# Designing a minibinder for a DUF7344 protein

The target is a DUF7344 domain-containing protein from Haladaptatus salinisoli.

Target sequence: MTSRERPETPAVDDLSIPTQSLDAILDLLSNEYRRHILYHFHGQPQAVATVDELVTHLRTQFDIQVAGDTDRLRIQLLHTHLPRLEKHGILEYDERSETVHYRDKREIERVVAIVKFAEIQRENTICLF

Starting binder sequence: SSSEILKFIKKLLKKALNGSKPSEEEIKELLERAKKNTSKNKKLGELAEIIIIALLEIARKRS

All structures and binding effects here are computed, and only experiments could confirm them.

## The first helix and the surface around target L26

What happens if the binder takes K to W at position 10, in its first helix, and A to I at position 34, in its second? The pair is predicted to impair binding severely. Binder K10 lies against target T19, L22 and L26 and forms a salt bridge with D23, which tryptophan cannot do. Binder A34 has no stable contact. The variant cannot be placed reliably, and the starting design remains the template, the best design so far, on which each trial builds.

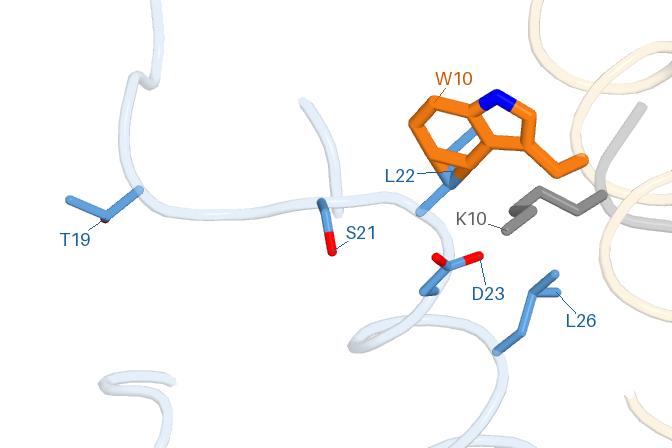
K to W at position 10 near target T19, L22, D23 and L26, with the old side chain gray, the new one orange and target residues blue. These views use one predicted model apiece and draw its polar contacts as dashes; the discussion ignores those that don't recur across predictions.

How about L to E at position 17 with L to Q at position 31? This ranks lower than the template. Binder L17 rests on target I17 and V111 and makes a backbone hydrogen bond to R110, while binder L31 meets target F129. Polar replacements probably suit these greasy partners poorly, though no dependable pose emerges.

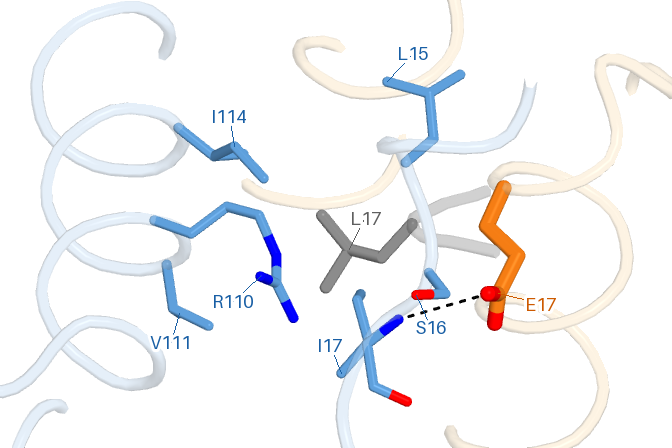
L to E at binder position 17, with target I17, R110, V111 and I114.

What follows from I to T at position 9, L to M at 31, A to F at 34 and E to A at 46? Predicted affinity is about unchanged, so the template stays. Binder positions 9 and 31 let go of target L26 and F129, respectively, but the new F34 picks up F129. Alanine at 46 removes a negative charge near target E32. Gains and losses may cancel.

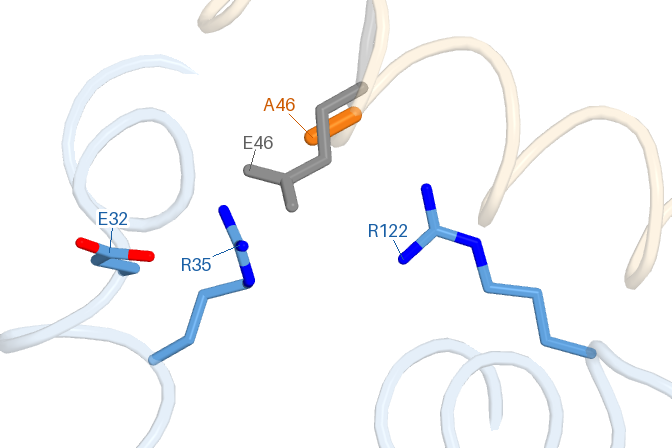
E to A at position 46, with target E32, R35 and R122.

How does the binder fare with I to L at position 9, L to Y at 13, K to R at 14 and I to T at 53? It is far less likely to bind, by the model, and its placement is uncertain. Binder L13 nestles among target L22, L26 and V111, where a large ring with a hydroxyl may fit badly, but this trial cannot single it out.

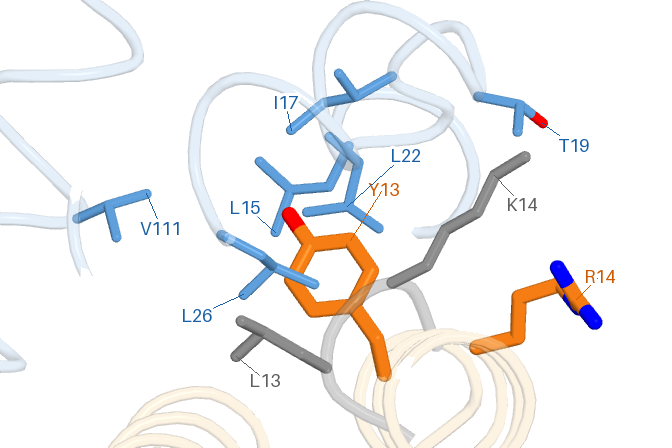
L to Y at position 13 and K to R at 14, with target T19, L22, L26 and V111.

And L to R at position 13 with K to E at position 35? The predicted effect is strongly negative. There is no trustworthy pose, but binder K35 has no stable contact to lose. Suspicion therefore falls on arginine, which would bring a charge into the hydrophobic patch that leucine covers.

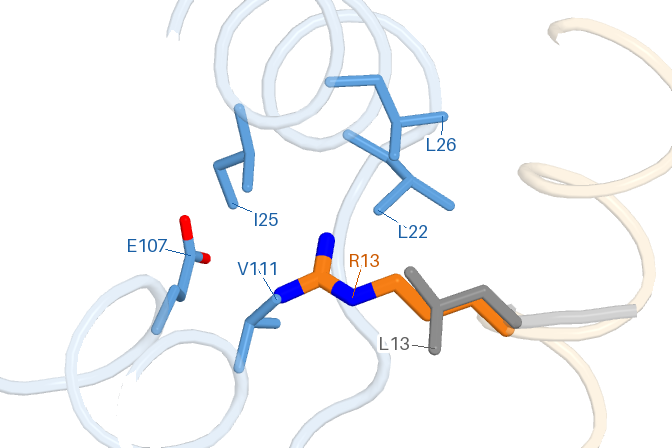
L to R at position 13, laid onto the template's pose, with target L22, L26 and V111.

## Hydrophobic side chains of the first and third helices

What do L to F at position 6, L to A at both 17 and 31, and I to E at 50 do together? They are expected to reduce affinity greatly, and the complex becomes uncertain. Binder I50, in the third helix, sits against target V115, A118, E119 and R122. Glutamate there might be repelled by E119, while the alanines offer less hydrophobic surface than the leucines did.

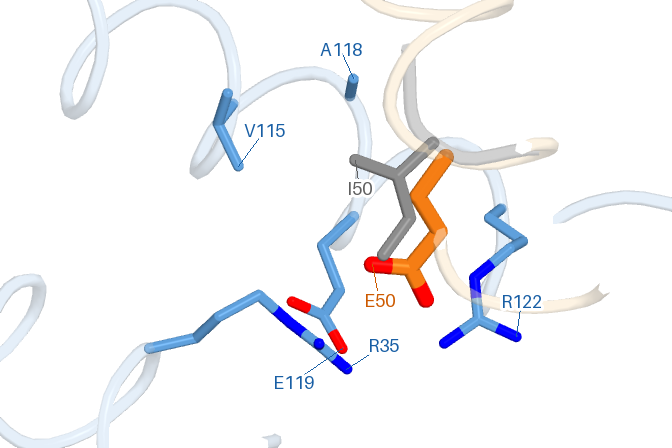
I to E at position 50, laid onto the template's pose, with target V115, A118, E119 and R122.

What about I to Y at position 50 with I to W at position 58? The design ranks far lower, without a reliable pose. Tyrosine may be too large for the space beside target V115 and A118. Binder I58 has no lasting target contact, but tryptophan there could disturb the binder's own fold.

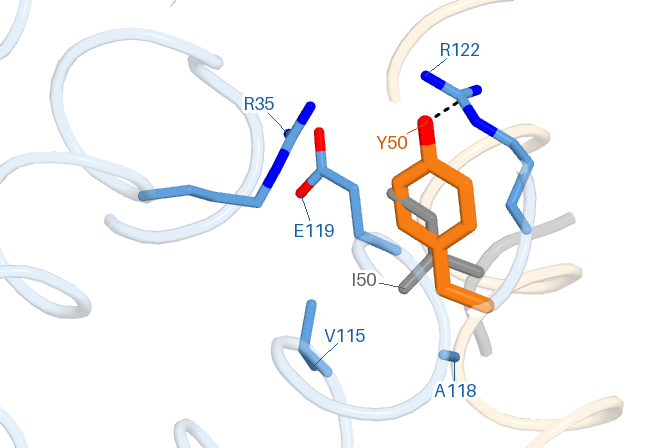
I to Y at position 50, with target V115, A118, E119 and R122.

What does I to F at position 9 do alone? It is predicted to impair binding. Binder I9 leans on target L26, whereas the phenylalanine variant has no convincing placement. Since a variant with threonine here gives up that contact at no net cost, excess bulk seems the likelier problem.

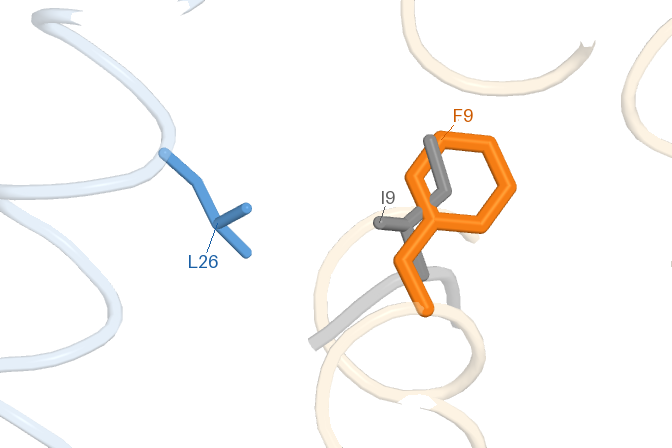
I to F at position 9, beside target L26.

## Target N31 and the neighboring helices

What if a charge is reversed, with K to E at position 43 in the third helix? This is expected to enhance affinity, and the variant becomes the template. Lysine only grazes target S30 and N31, while glutamate forms a hydrogen bond with N31, a loop residue. A carboxylate is a good hydrogen bond acceptor, which plausibly explains the gain.

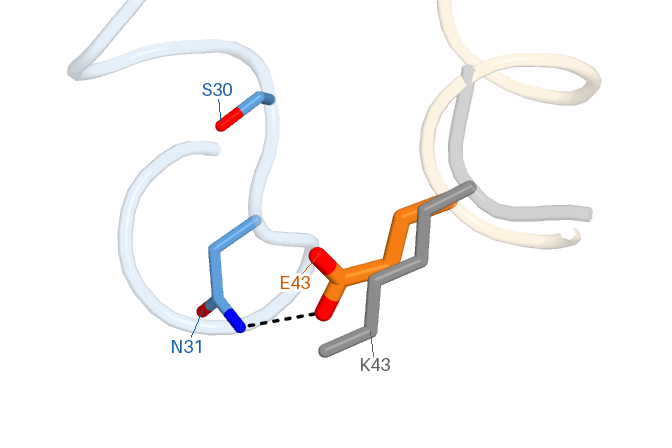
K to E at position 43, with target S30 and N31.

Where do E to S at position 43 and I to T at position 53 lead? They rank about level with the template and are not kept. Serine loses the bond to target N31, while threonine retains isoleucine's contacts with target A118, Q121 and R122. Other contacts come and go, and added packing by binder L13 and L17 may compensate.

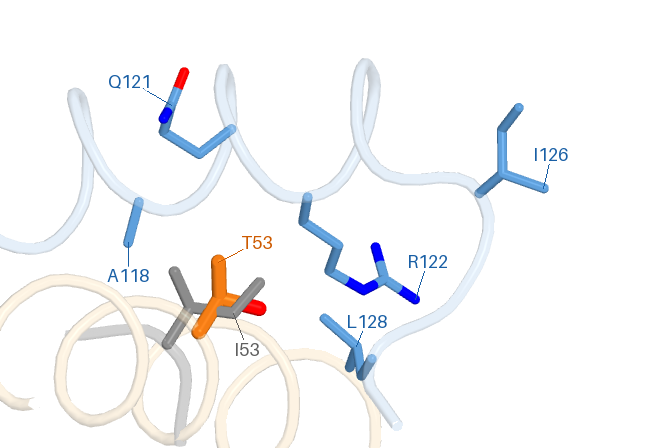
I to T at position 53, with target A118, Q121 and R122.

How do L to M at position 6 and I to L at position 9 compare? The predicted effect is positive, and both enter the template. Binder M6 settles onto target L26, which leucine only brushed, and position 9 keeps its hold on that residue. Binder L13 also gains contact with target L26 and V111. Better coverage of this hydrophobic patch may outweigh the polar contacts lost elsewhere.

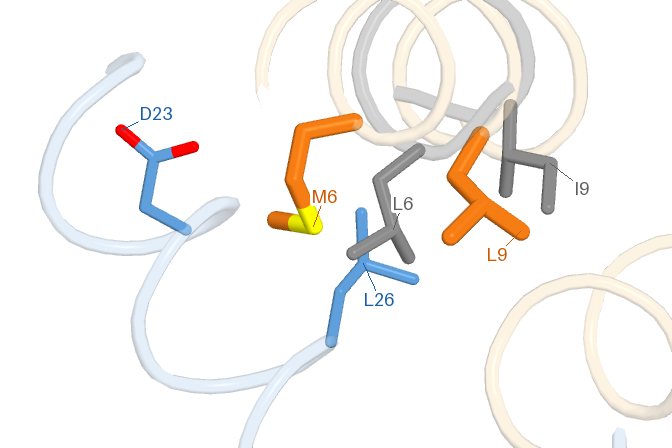
L to M at position 6 and I to L at 9, with target D23 and L26.

What comes of K to L at position 10 with I to Y at position 50? The binder is much less likely to bind, by the model, and finds no dependable pose. Leucine cannot keep the salt bridge to target D23, and tyrosine may again crowd target V115 and A118. Either substitution could be responsible.

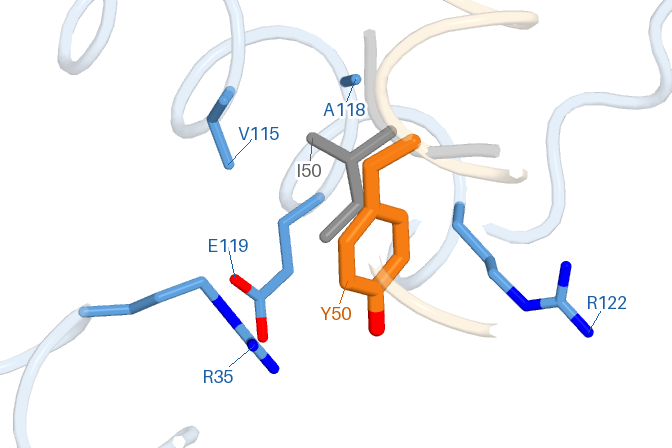
I to Y at position 50, with target R35, V115, A118 and E119.

What of M to L at position 6, L to I at 13, E to D at 43 and I to M at 53? The set ranks far lower. Binder positions 6 and 13 keep their partners, but the shorter D43 loses the bond to target N31, and M53 only skims target A118 and R122. Binder L47 also leaves target L26. Similar chemistry, it seems, does not ensure the same reach or shape.

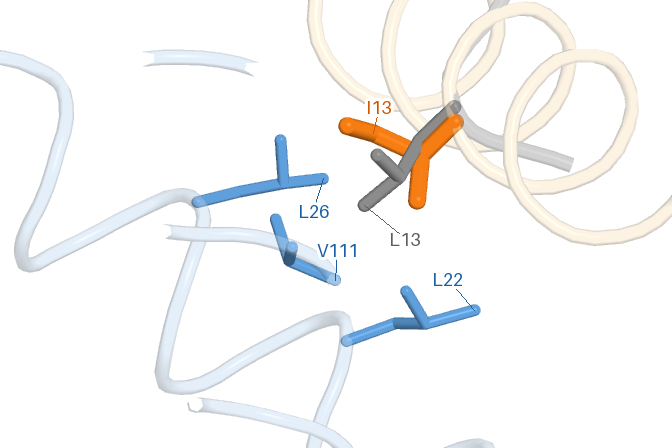
L to I at position 13, with target L22, L26 and V111.

## Charged residues and the packing beside them

What is the effect of K to E at position 14 with E to D at position 57? It is predicted to be roughly neutral, and the template stands. Binder position 14 touches target L22 with either charge, suggesting that the side chain's carbon stem does the work. The shorter D57 loosens its contact with target Q121 at little apparent cost.

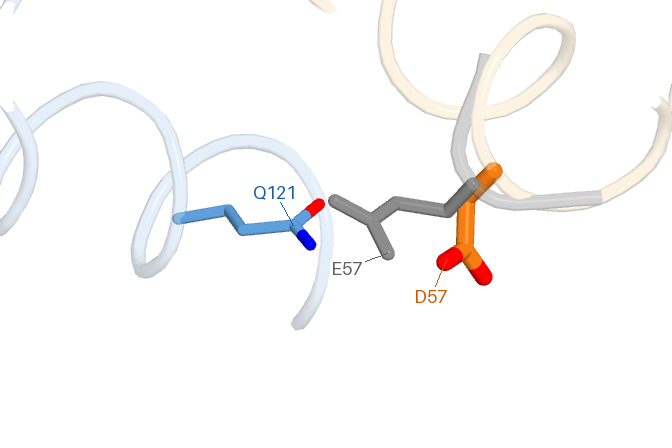
E to D at position 57, beside target Q121.

How does E to Y at both positions 43 and 46 turn out? It is expected to reduce affinity. Binder E46 scarcely reaches target R122, whereas Y46 lies against R35, E119 and R122 and hydrogen bonds to E119. Binder Y43, however, gives up the bond to target N31. New contacts alone do not guarantee a better design.

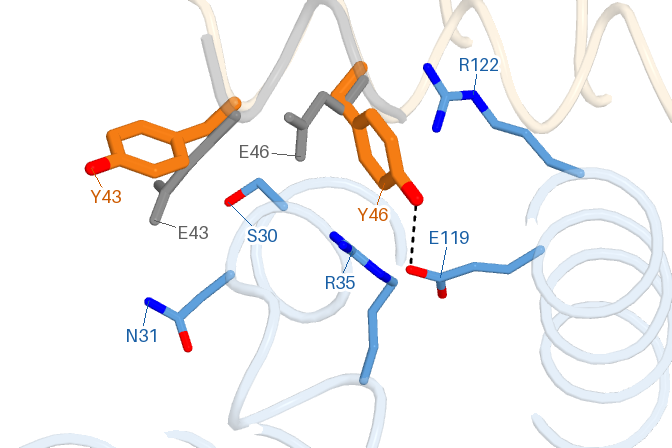
E to Y at positions 43 and 46, with target S30, N31, R35, E119 and R122.

What results from L to I at position 17, E to Q at 49, I to A at 50 and I to E at 53? The predicted effect is sharply negative, with no credible pose. Glutamine lacks the charge for binder E49's salt bridge to target R122. The substitutions at 50 and 53 would also strip hydrophobic bulk from around target A118, so several causes are possible.

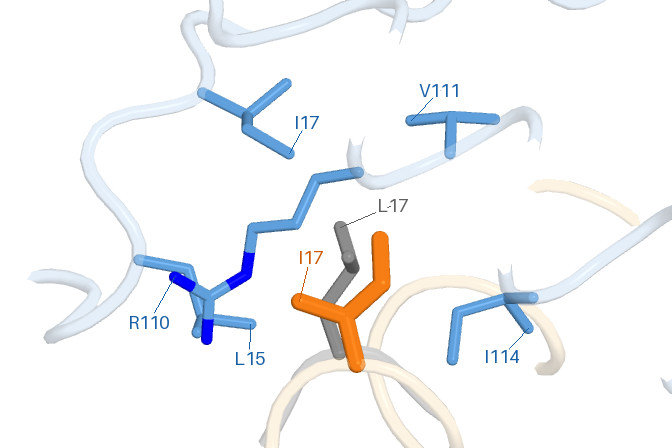
L to I at binder position 17, with target I17, R110, V111 and I114.

And K to R at position 10, L to K at 44, I to T at 53 and L to I at 56? These are predicted to improve binding, and all join the template. Binder L44 hardly meets target S30, but K44 forms a salt bridge with target D27. Binder R10 keeps the bridge to target D23, T53 stays on target A118 and R122, and I56 just reaches target L128. The new bridge is an appealing explanation, though it is not tested alone.

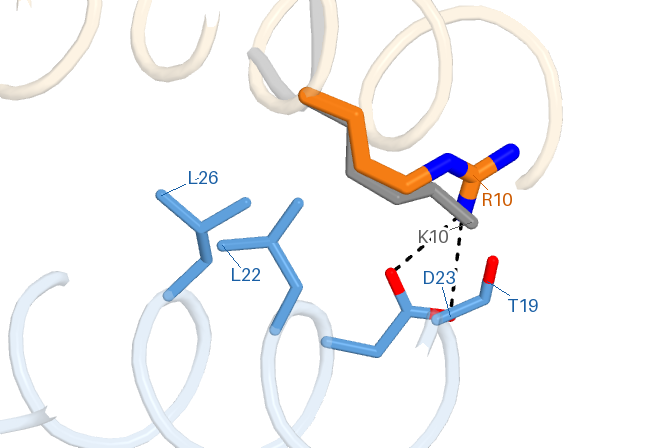
K to R at position 10, with target T19, L22, D23 and L26.

What happens with F to M at position 8, L to F at 13, E to S at 43 and E to F at 49? The variant ranks far lower. Binder F13 trades target L22 for I114, and binder L9 and L17 lose packing, as though the ring displaces its neighbors. The bond to target N31 and the salt bridge to R122 also vanish, although F49 lies against target R122 and F129. Position 8 remains without a stable contact.

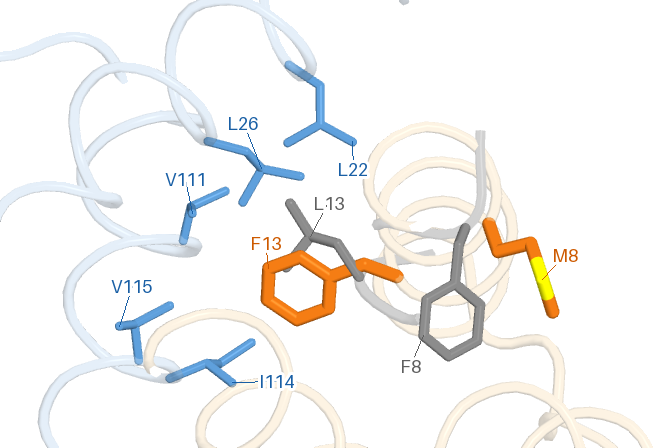
L to F at position 13 and F to M at 8, with target L22, L26, V111 and I114.

What if adjacent charges swap, with E to K at position 43 and K to E at position 44? The swap is predicted to impair binding greatly. The hydrogen bond to target N31 and the salt bridge to D27 both disappear, and a new bridge from binder E46 to target R35 does not make up for them. Net charge is unchanged, so placement appears to be what matters.

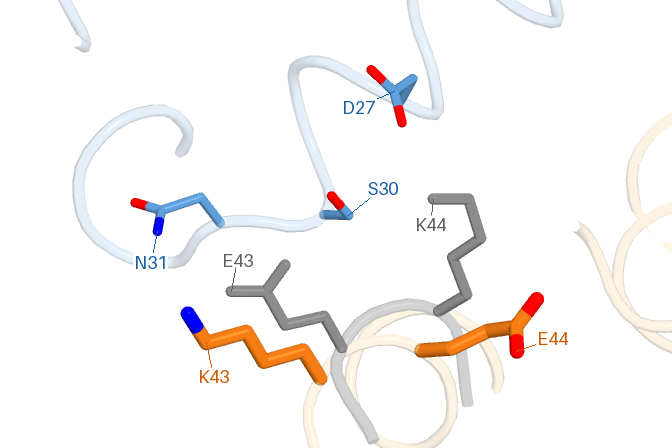
E to K at position 43 and K to E at 44, with target D27, S30 and N31.

## The whole interface

The best design carries M6, L9, R10, E43, K44, T53 and I56, and it ranks far higher than the start, with a confidently predicted interface.

Final binder sequence: SSSEIMKFLRKLLKKALNGSKPSEEEIKELLERAKKNTSKNKEKGELAEIIITALIEIARKRS

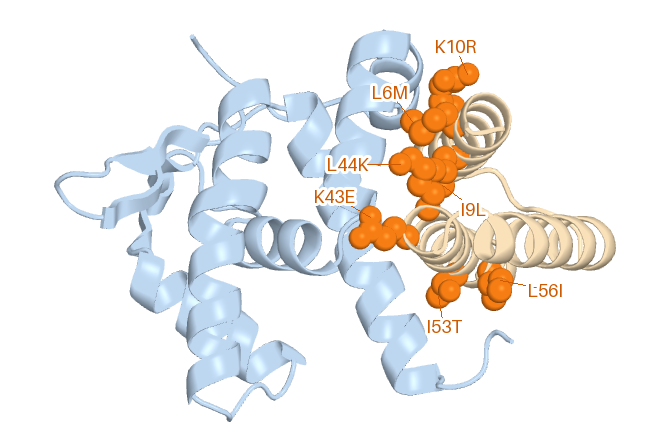
The final complex, with the target pale blue, the binder pale orange and side chains that differ from the start as orange spheres.

The predictions favor nonaromatic hydrophobic side chains on the binder's first helix, with M6, L9, L13 and L17 covering target L22, L26, V111 and I114. On the third helix, they favor isoleucine at 50 against target V115 and A118, and isoleucine or threonine at 53.

Around this core, they favor positive residues at binder positions 10 and 44 for target D23 and D27, and glutamates at 43 and 49 for target N31 and R122. Binder positions 14 and 57 seem more forgiving. Although most of the evidence comes from combined substitutions, the predictions argue against aromatic rings at 9, 13 and 50, charges at 13, 17 and 50, losing the positive charge at 10, and swapping the charges at 43 and 44.